# Nanobody mutations against a Naegleria ADF-H protein

The target was an ADF-H domain-containing protein from Naegleria.

Target sequence: MMLQTHVDDSILQAFTSMKMGKGSYKDHKMLVLAMNENALHIDEELSNASSLEALAEQLPMDHTRYICYHLHFEKPASSSLPDTASEGLRSKIIFIVWCPSKVSVKEKFQVAATSKTVKDKLNGIFVTHHASSKSDLEEGPMIERCLAIMK

Starting nanobody, numbered sequentially along the chain: EVQLLESGGGEVQPGGSLRLSCAASGFTFSSDVMSWYRQAPGKQREWVSTISSRGYANYAESVKGRFTISRDNAKNTLYLQMSSLRAEDTAVYYCAKRRDYAGPSYNRDDDYYWGQGTLVTVKP

Co-folded model of the target and the binder:
Amino acid sequence: MMLQTHVDDSILQAFTSMKMGKGSYKDHKMLVLAMNENALHIDEELSNASSLEALAEQLPMDHTRYICYHLHFEKPASSSLPDTASEGLRSKIIFIVWCPSKVSVKEKFQVAATSKTVKDKLNGIFVTHHASSKSDLEEGPMIERCLAIMK
Amino acid sequence: EVQLLESGGGEVQPGGSLRLSCAASGFTFSSDVMSWYRQAPGKQREWVSTISSRGYANYAESVKGRFTISRDNAKNTLYLQMSSLRAEDTAVYYCAKRRDYAGPSYNRDDDYYWGQGTLVTVKP
């Protein structure tokens, strides 16, 4: 079962496009994947969300989603003026596992294996973030976690 | 019973504009996410645009900047304002609402309620 999750080349290409800022996904803030019968596919509707807030308003409450979110933030400078501190601009890809409470038990059991497959296939994921409600989809906590790791 | 009825389709010249409407009933429209899809002759149905209950909108790349989705929650009506129309926009346009969770399976077509569609033809 765990080795049966398929990640198609189109997903790898979309992820690389978003990460590198070139190609068909260059302007996307996120790549959203849905599980259907042991295969992952791109959720085109959700992948075109303009922000995490917009995504949170559209996510299903009864199915999982696997989200590669391109987070942009500033890393504080220790001794520079605010204008010169822009040297600290960073971007990281956050892997968000959306698994709200109404998801079926069968689908919940797939989450760990699916998450491992995605992380093994998609190079460049910085952290994994688990979300079970819309309040778990805020940039602030993700930025704090990135900054803590980068120390 | 969820009912979705599209209207506003017709023939238009390239570069022209149309406004599609979708009258919705049988559910709490103001609390739901609504979408437009389209199907050109001989092609599979494709996503066009989605709007959340609070008005957050997203668009397929092919229509971004030309189409605007909107909703009037007081009238239970979804809209699609189309401008700068091109020949490739010729299709039957469908209003769609996602079904509530009913079981363990997931399927794109089975996950939605669909209207009957309204035809948009962009003349050469």

Every structure and binding outcome here was computed, and none was measured.

## Trial 1: S53T

The binder's S53, in CDR2, only grazed the target's helical E57. Threonine added a methyl group, and predicted affinity fell. The model found no reliable pose, and so faint an original contact does not explain the loss.

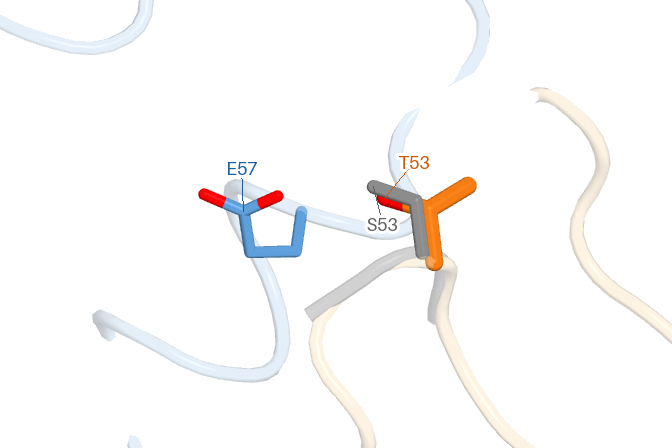
S53T beside target E57, with the old side chain in gray, the new one in orange and target residues in blue. Each close-up shows one of several predicted models, with close polar atoms joined by dashes; the text follows the consensus of the predictions, so the two can differ.

## Trial 2: S35Y

In CDR1, S35 hydrogen-bonded to E45, on a target helix. With tyrosine there, the variant scored far below the incumbent, still the starting design. It could not be placed with confidence, perhaps because a ring needs more room beside E45 than a serine does.

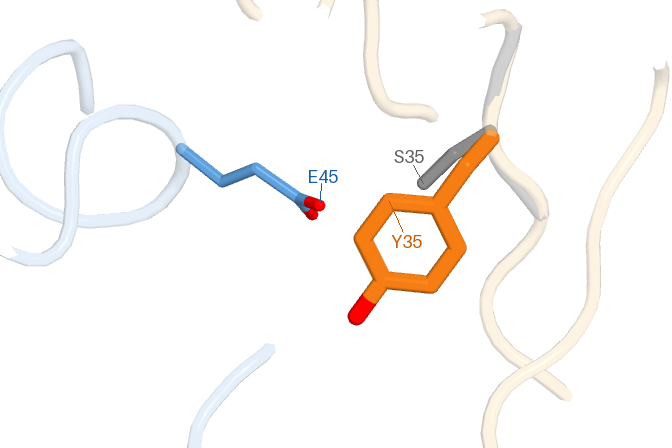
S35Y with target E45.

## Trial 3: S53H and Y59S

These CDR2 residues were peripheral, S53 brushing target E57 and Y59 brushing target N48. Predicted binding was about unchanged, and the incumbent stayed. Both replacements kept those light contacts, while binder S52 gained a hydrogen bond to E57. Since histidine was tolerated here, size alone seems unlikely to explain the threonine result.

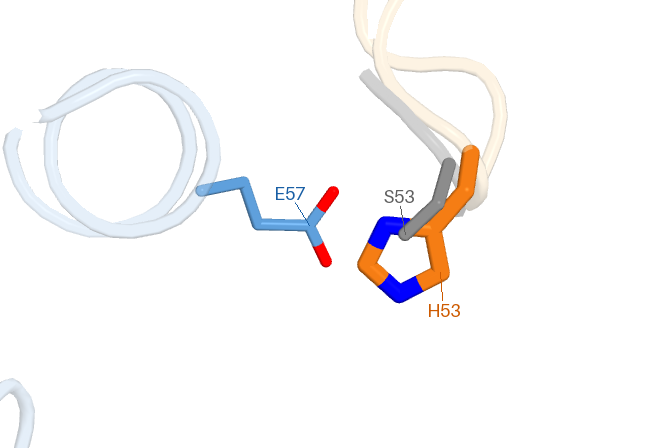
S53H with target E57.

## Trial 4: V33I and Y56W

Both mutations added bulk. V33 in CDR1 lay at the edge of target E57 and Q58, while Y56 in CDR2 hydrogen-bonded to target E53 and rested against E53, A54 and E57.

The pair ranked lower than the incumbent and gave no dependable pose. Crowding along this helix or loss of the tyrosine hydroxyl could have been responsible.

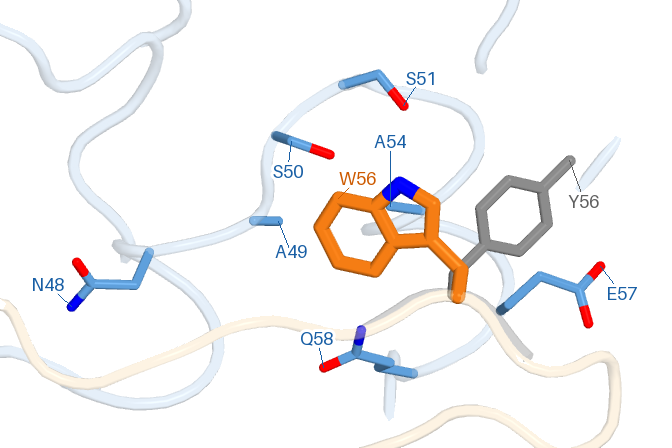
Y56W with target residues including N48, A54, E57 and Q58.

## Trial 5: R54Y, Y56S and Y101K

In CDR2, R54 lay against target E57 and formed a salt bridge with it, and Y56 covered the same helix. Y101 in CDR3 lightly touched target loop residues D62 and H63.

By the model, the triple mutant was less likely to bind, and its placement was uncertain. Removing a charge pair and a packing ring may have hurt, though the effects could not be separated.

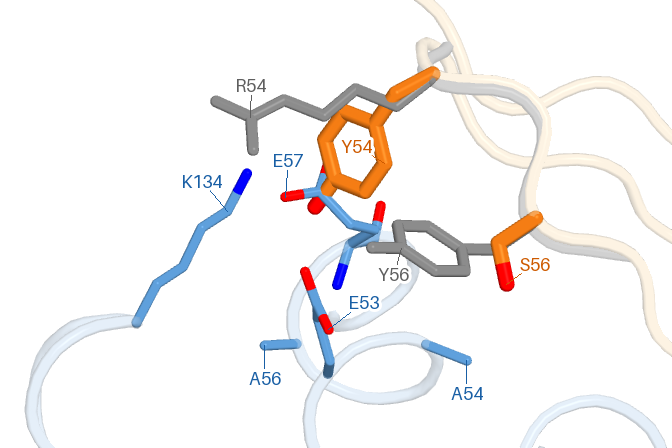
Y56S and R54Y with target residues including E53, A54 and E57.

## Trial 6: R54Y

This time the arginine paired with target E57 became tyrosine with no other change. Predicted affinity fell sharply, and no convincing pose emerged. A positive charge beside this acidic helix probably mattered. Why the same mutation cost less in the previous combination was unclear.

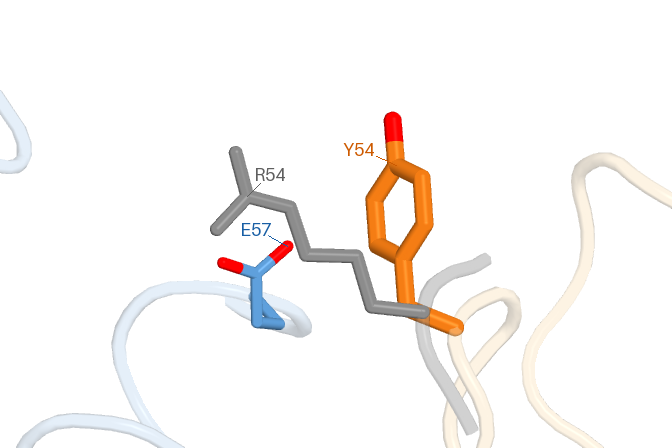
R54Y with target E57.

## Trial 7: S105F and R108Y

Two CDR3 positions became aromatic. S105 had skimmed target H63, and R108 had no consistent partner. The variant scored below the incumbent and lacked a trustworthy pose. Those sparse contacts offer little explanation, although the rings may have altered the loop's shape.

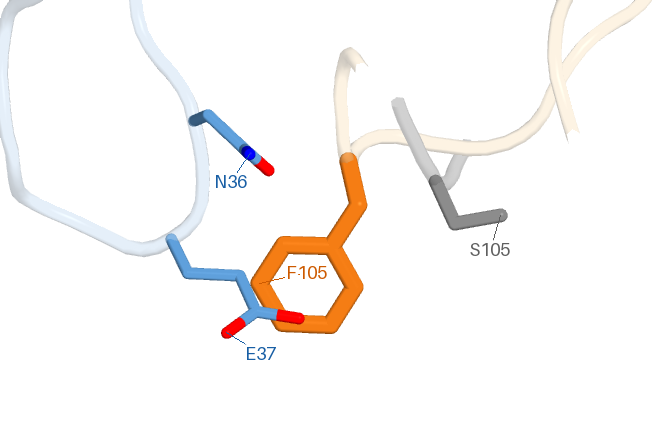
S105F with target N36 and E37.

## Trial 8: R98K

R98 in CDR3 sat near another positive charge, R65 on a target strand. Lysine kept the charge on a smaller head group. Predicted binding was weaker, with no settled pose. Arginine's broad guanidinium group may have offered something lysine could not, though the starting contacts did not show what.

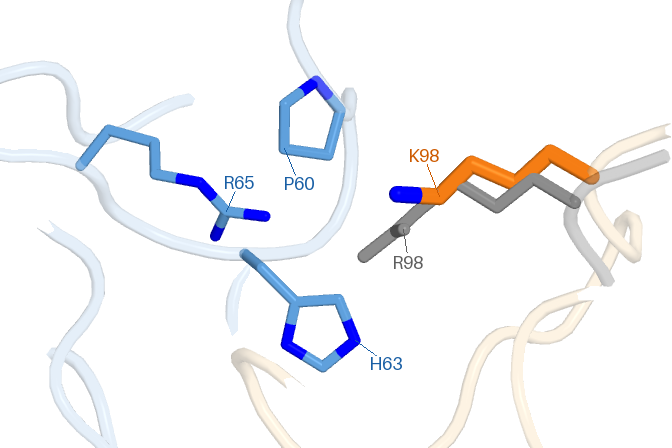
R98K with target P60, H63 and R65.

## Trial 9: R98E and Y106F

One mutation reversed the binder's charge near target R65. The other removed the hydroxyl from CDR3's Y106, which leaned on target strand residues A34 and N36.

This variant ranked far lower and could not be placed reliably. Glutamate might suit R65 in isolation, but the site also includes the acidic D43 and E45, which could repel it. Y106F may have contributed too.

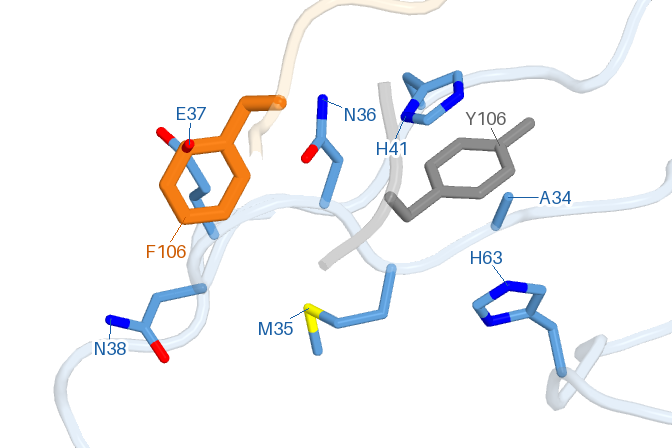
Y106F with target residues including A34, N36, H41 and H63.

## Trial 10: V33P, S52T and Y56T

All three binder positions faced one target helix. V33 grazed E57 and Q58, S52 pressed against E57, and Y56 spanned E53, A54 and E57, with a hydrogen bond to E53.

Predicted affinity rose greatly, and this variant became the incumbent. P33 now nestled against E57 and Q58, whereas T52 only brushed A54 and E57, and T56 brushed target S50. Binder S53 gained backbone and side-chain hydrogen bonds to E57, R54 moved its salt bridge from E57 to E53, and N58 lost its bond to the E45 backbone.

A rigid proline and a smaller residue at 56 may have let the loops settle better against the helix, but the credit belongs to the set.

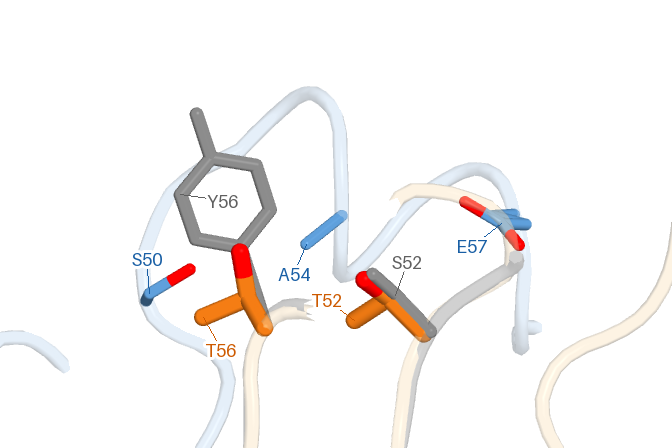
Y56T and S52T with target S50, A54 and E57.

## Trial 11: P33D, T52W and Y106D

In the new incumbent, P33 rested on target E57 and Q58, T52 skimmed A54 and E57, and Y106 lay against N36. The mutant scored far below it, without a credible pose. Two added carboxylates probably suited this acidic surface poorly, and tryptophan may have crowded the helix.

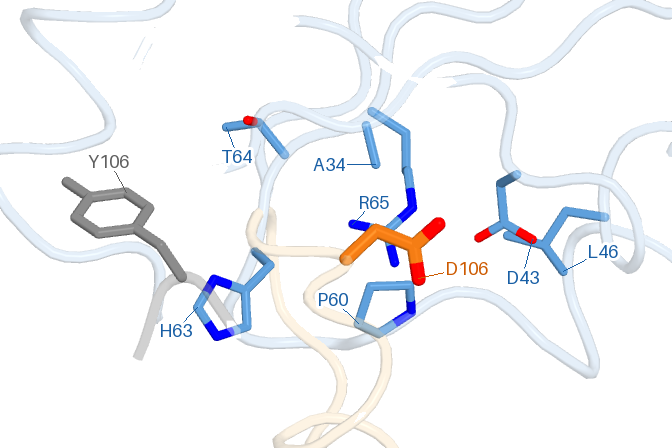
Y106D with target residues including A34, D43, H63 and R65.

## Trial 12: R54K

Lysine replaced the CDR2 arginine that now formed a salt bridge with target E53. Predicted binding was stronger, and the mutation was carried forward.

K54 kept the bridge, while binder Y106 gained packing against target E107 and a hydrogen bond to Q110. Retaining the charge likely preserved the local pairing, but the contacts do not explain how the change reached CDR3.

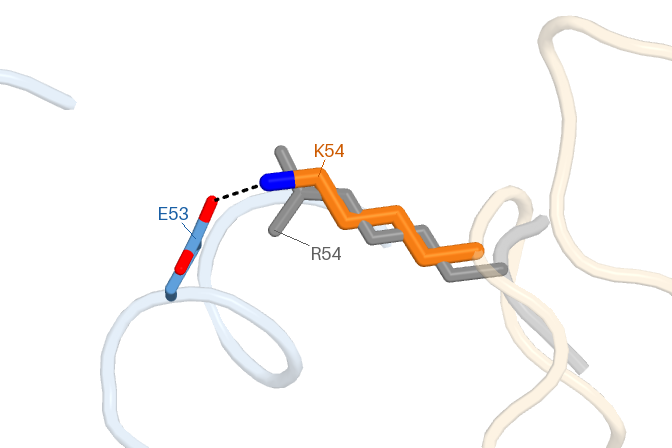
R54K with target E53.

## Trial 13: D100W and Y106K

In CDR3, D100 shared a backbone-to-backbone hydrogen bond with target loop residue M61. Y106 contacted target M35, N36, E37 and E107 and hydrogen-bonded to Q110.

The variant ranked about level with the incumbent and was not kept. W100 retained the backbone bond, while K106 merely grazed E37. Either the tyrosine's contacts were dispensable or the change at 100 offset their loss.

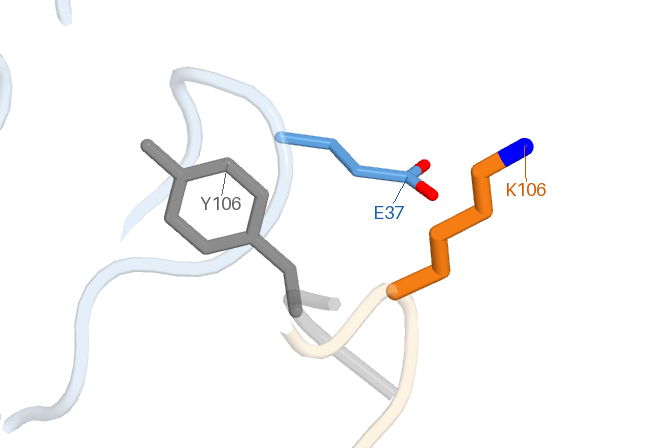
Y106K with target E37.

## Trial 14: S53R, K54Y and Y106K

Binder S53 held target E57 through hydrogen bonds, K54 paired with E53, and Y106 lay across the patch around N36 and E107. By the model, this combination was much less likely to bind.

The pose shifted. R53 and K106 found no steady partners, and Y54 rested on E57. Binder P33 lost its packing and framework Y37 its hydrogen bond to target E45, although R98 gained packing against E45 and P104 against A34. Disrupting CDR2's polar contacts is a plausible cause, since Y106K had been tolerated in another combination.

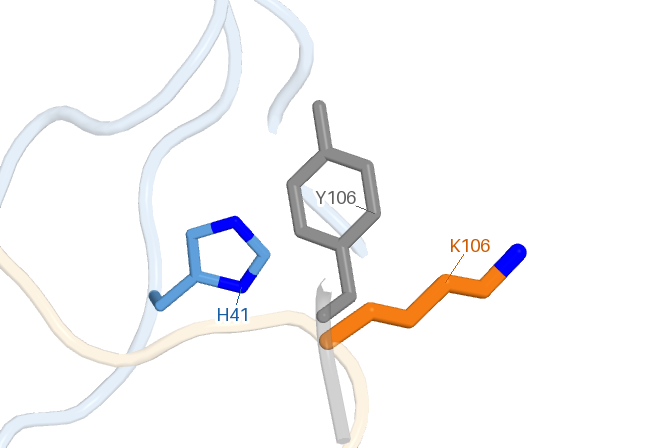
Y106K with target H41.

## Trial 15: S53D, R98S and Y106R

Binder S53 and Y106 had the same partners as before. R98, though still near target R65, by now formed a salt bridge with E45, lay against L46 and Q58, and hydrogen-bonded to the Q58 backbone.

Predicted affinity dropped steeply, and the pose was unresolved. Serine was probably too short to replace the arginine's contacts, and aspartate at 53 may have repelled E57, but no mutation was tested alone.

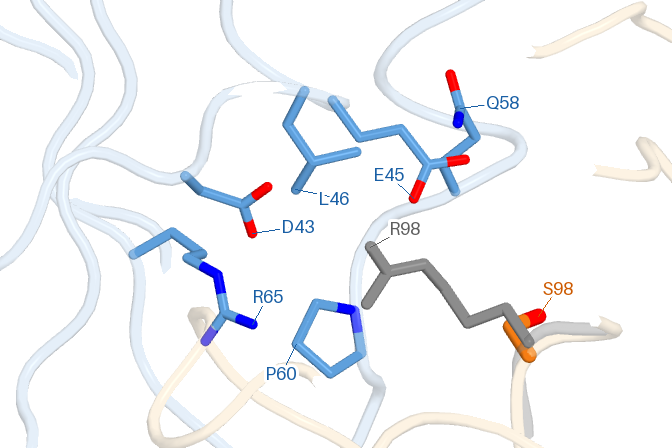
R98S with target D43, E45, L46, Q58, P60 and R65.

## Trial 16: D100M and Y112N

Both mutations lay in CDR3, where D100 bonded to the backbone of target M61 and Y112 hydrogen-bonded to E45. The variant scored above the incumbent and replaced it.

M100 kept the backbone bond and added packing against M61, while N112 scarcely reached E45. Binder R98 lost its bond to the Q58 backbone, Y106 lost its E107 and Q110 contacts, and D111 came near the like-charged target D43. Trading an acid for hydrophobic packing may have outweighed these costs, although Y112N could also have helped.

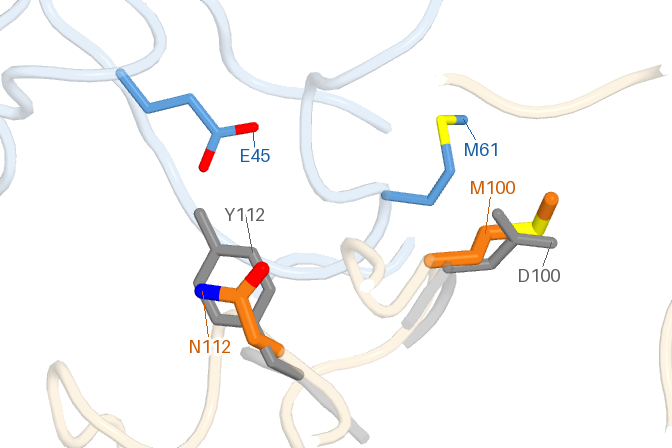
D100M and Y112N with target E45 and M61.

## What the predictions favor

The best design came from trial 16 and carried V33P, S52T, R54K, Y56T, D100M and Y112N. It ranked far above the start, with a confidently predicted interface.

Final sequence: EVQLLESGGGEVQPGGSLRLSCAASGFTFSSDPMSWYRQAPGKQREWVSTITSKGTANYAESVKGRFTISRDNAKNTLYLQMSSLRAEDTAVYYCAKRRMYAGPSYNRDDDNYWGQGTLVTVKP

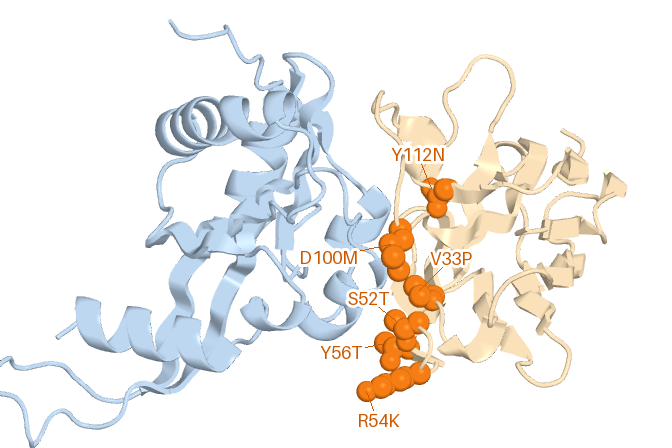
The final complex, with the target in pale blue, the binder in pale orange and side chains that differ from the start as orange spheres.

The predictions favor a binder that meets this target's acidic helices with hydroxyls and well-placed positive charges. Target E45 took hydrogen bonds from binder S35, Y37 and T50, with the W47 ring packed alongside. Arginine was preferred at binder position 98, where it bridged to D43 and E45 despite the nearby R65.

Along the target helix from E53 to Q58, the favored binder combination was proline at 33 for packing, serine at 53 to bond with E57, lysine at 54 to pair with E53, and compact threonines at 52 and 56.

The target loop from M61 to H63 was held by backbone hydrogen bonds from binder M100, A102 and G103, with packing from methionine at 100 and tyrosine at 101. Farther along CDR3, Y106 and R108 rested on target H41, and D111 paired with R65.

The predictions argue most directly against tyrosine at binder positions 35 or 54, threonine at 53 and lysine at 98. New acidic residues at 33, 53, 98 or 106 also look best avoided, though each appeared only alongside other mutations.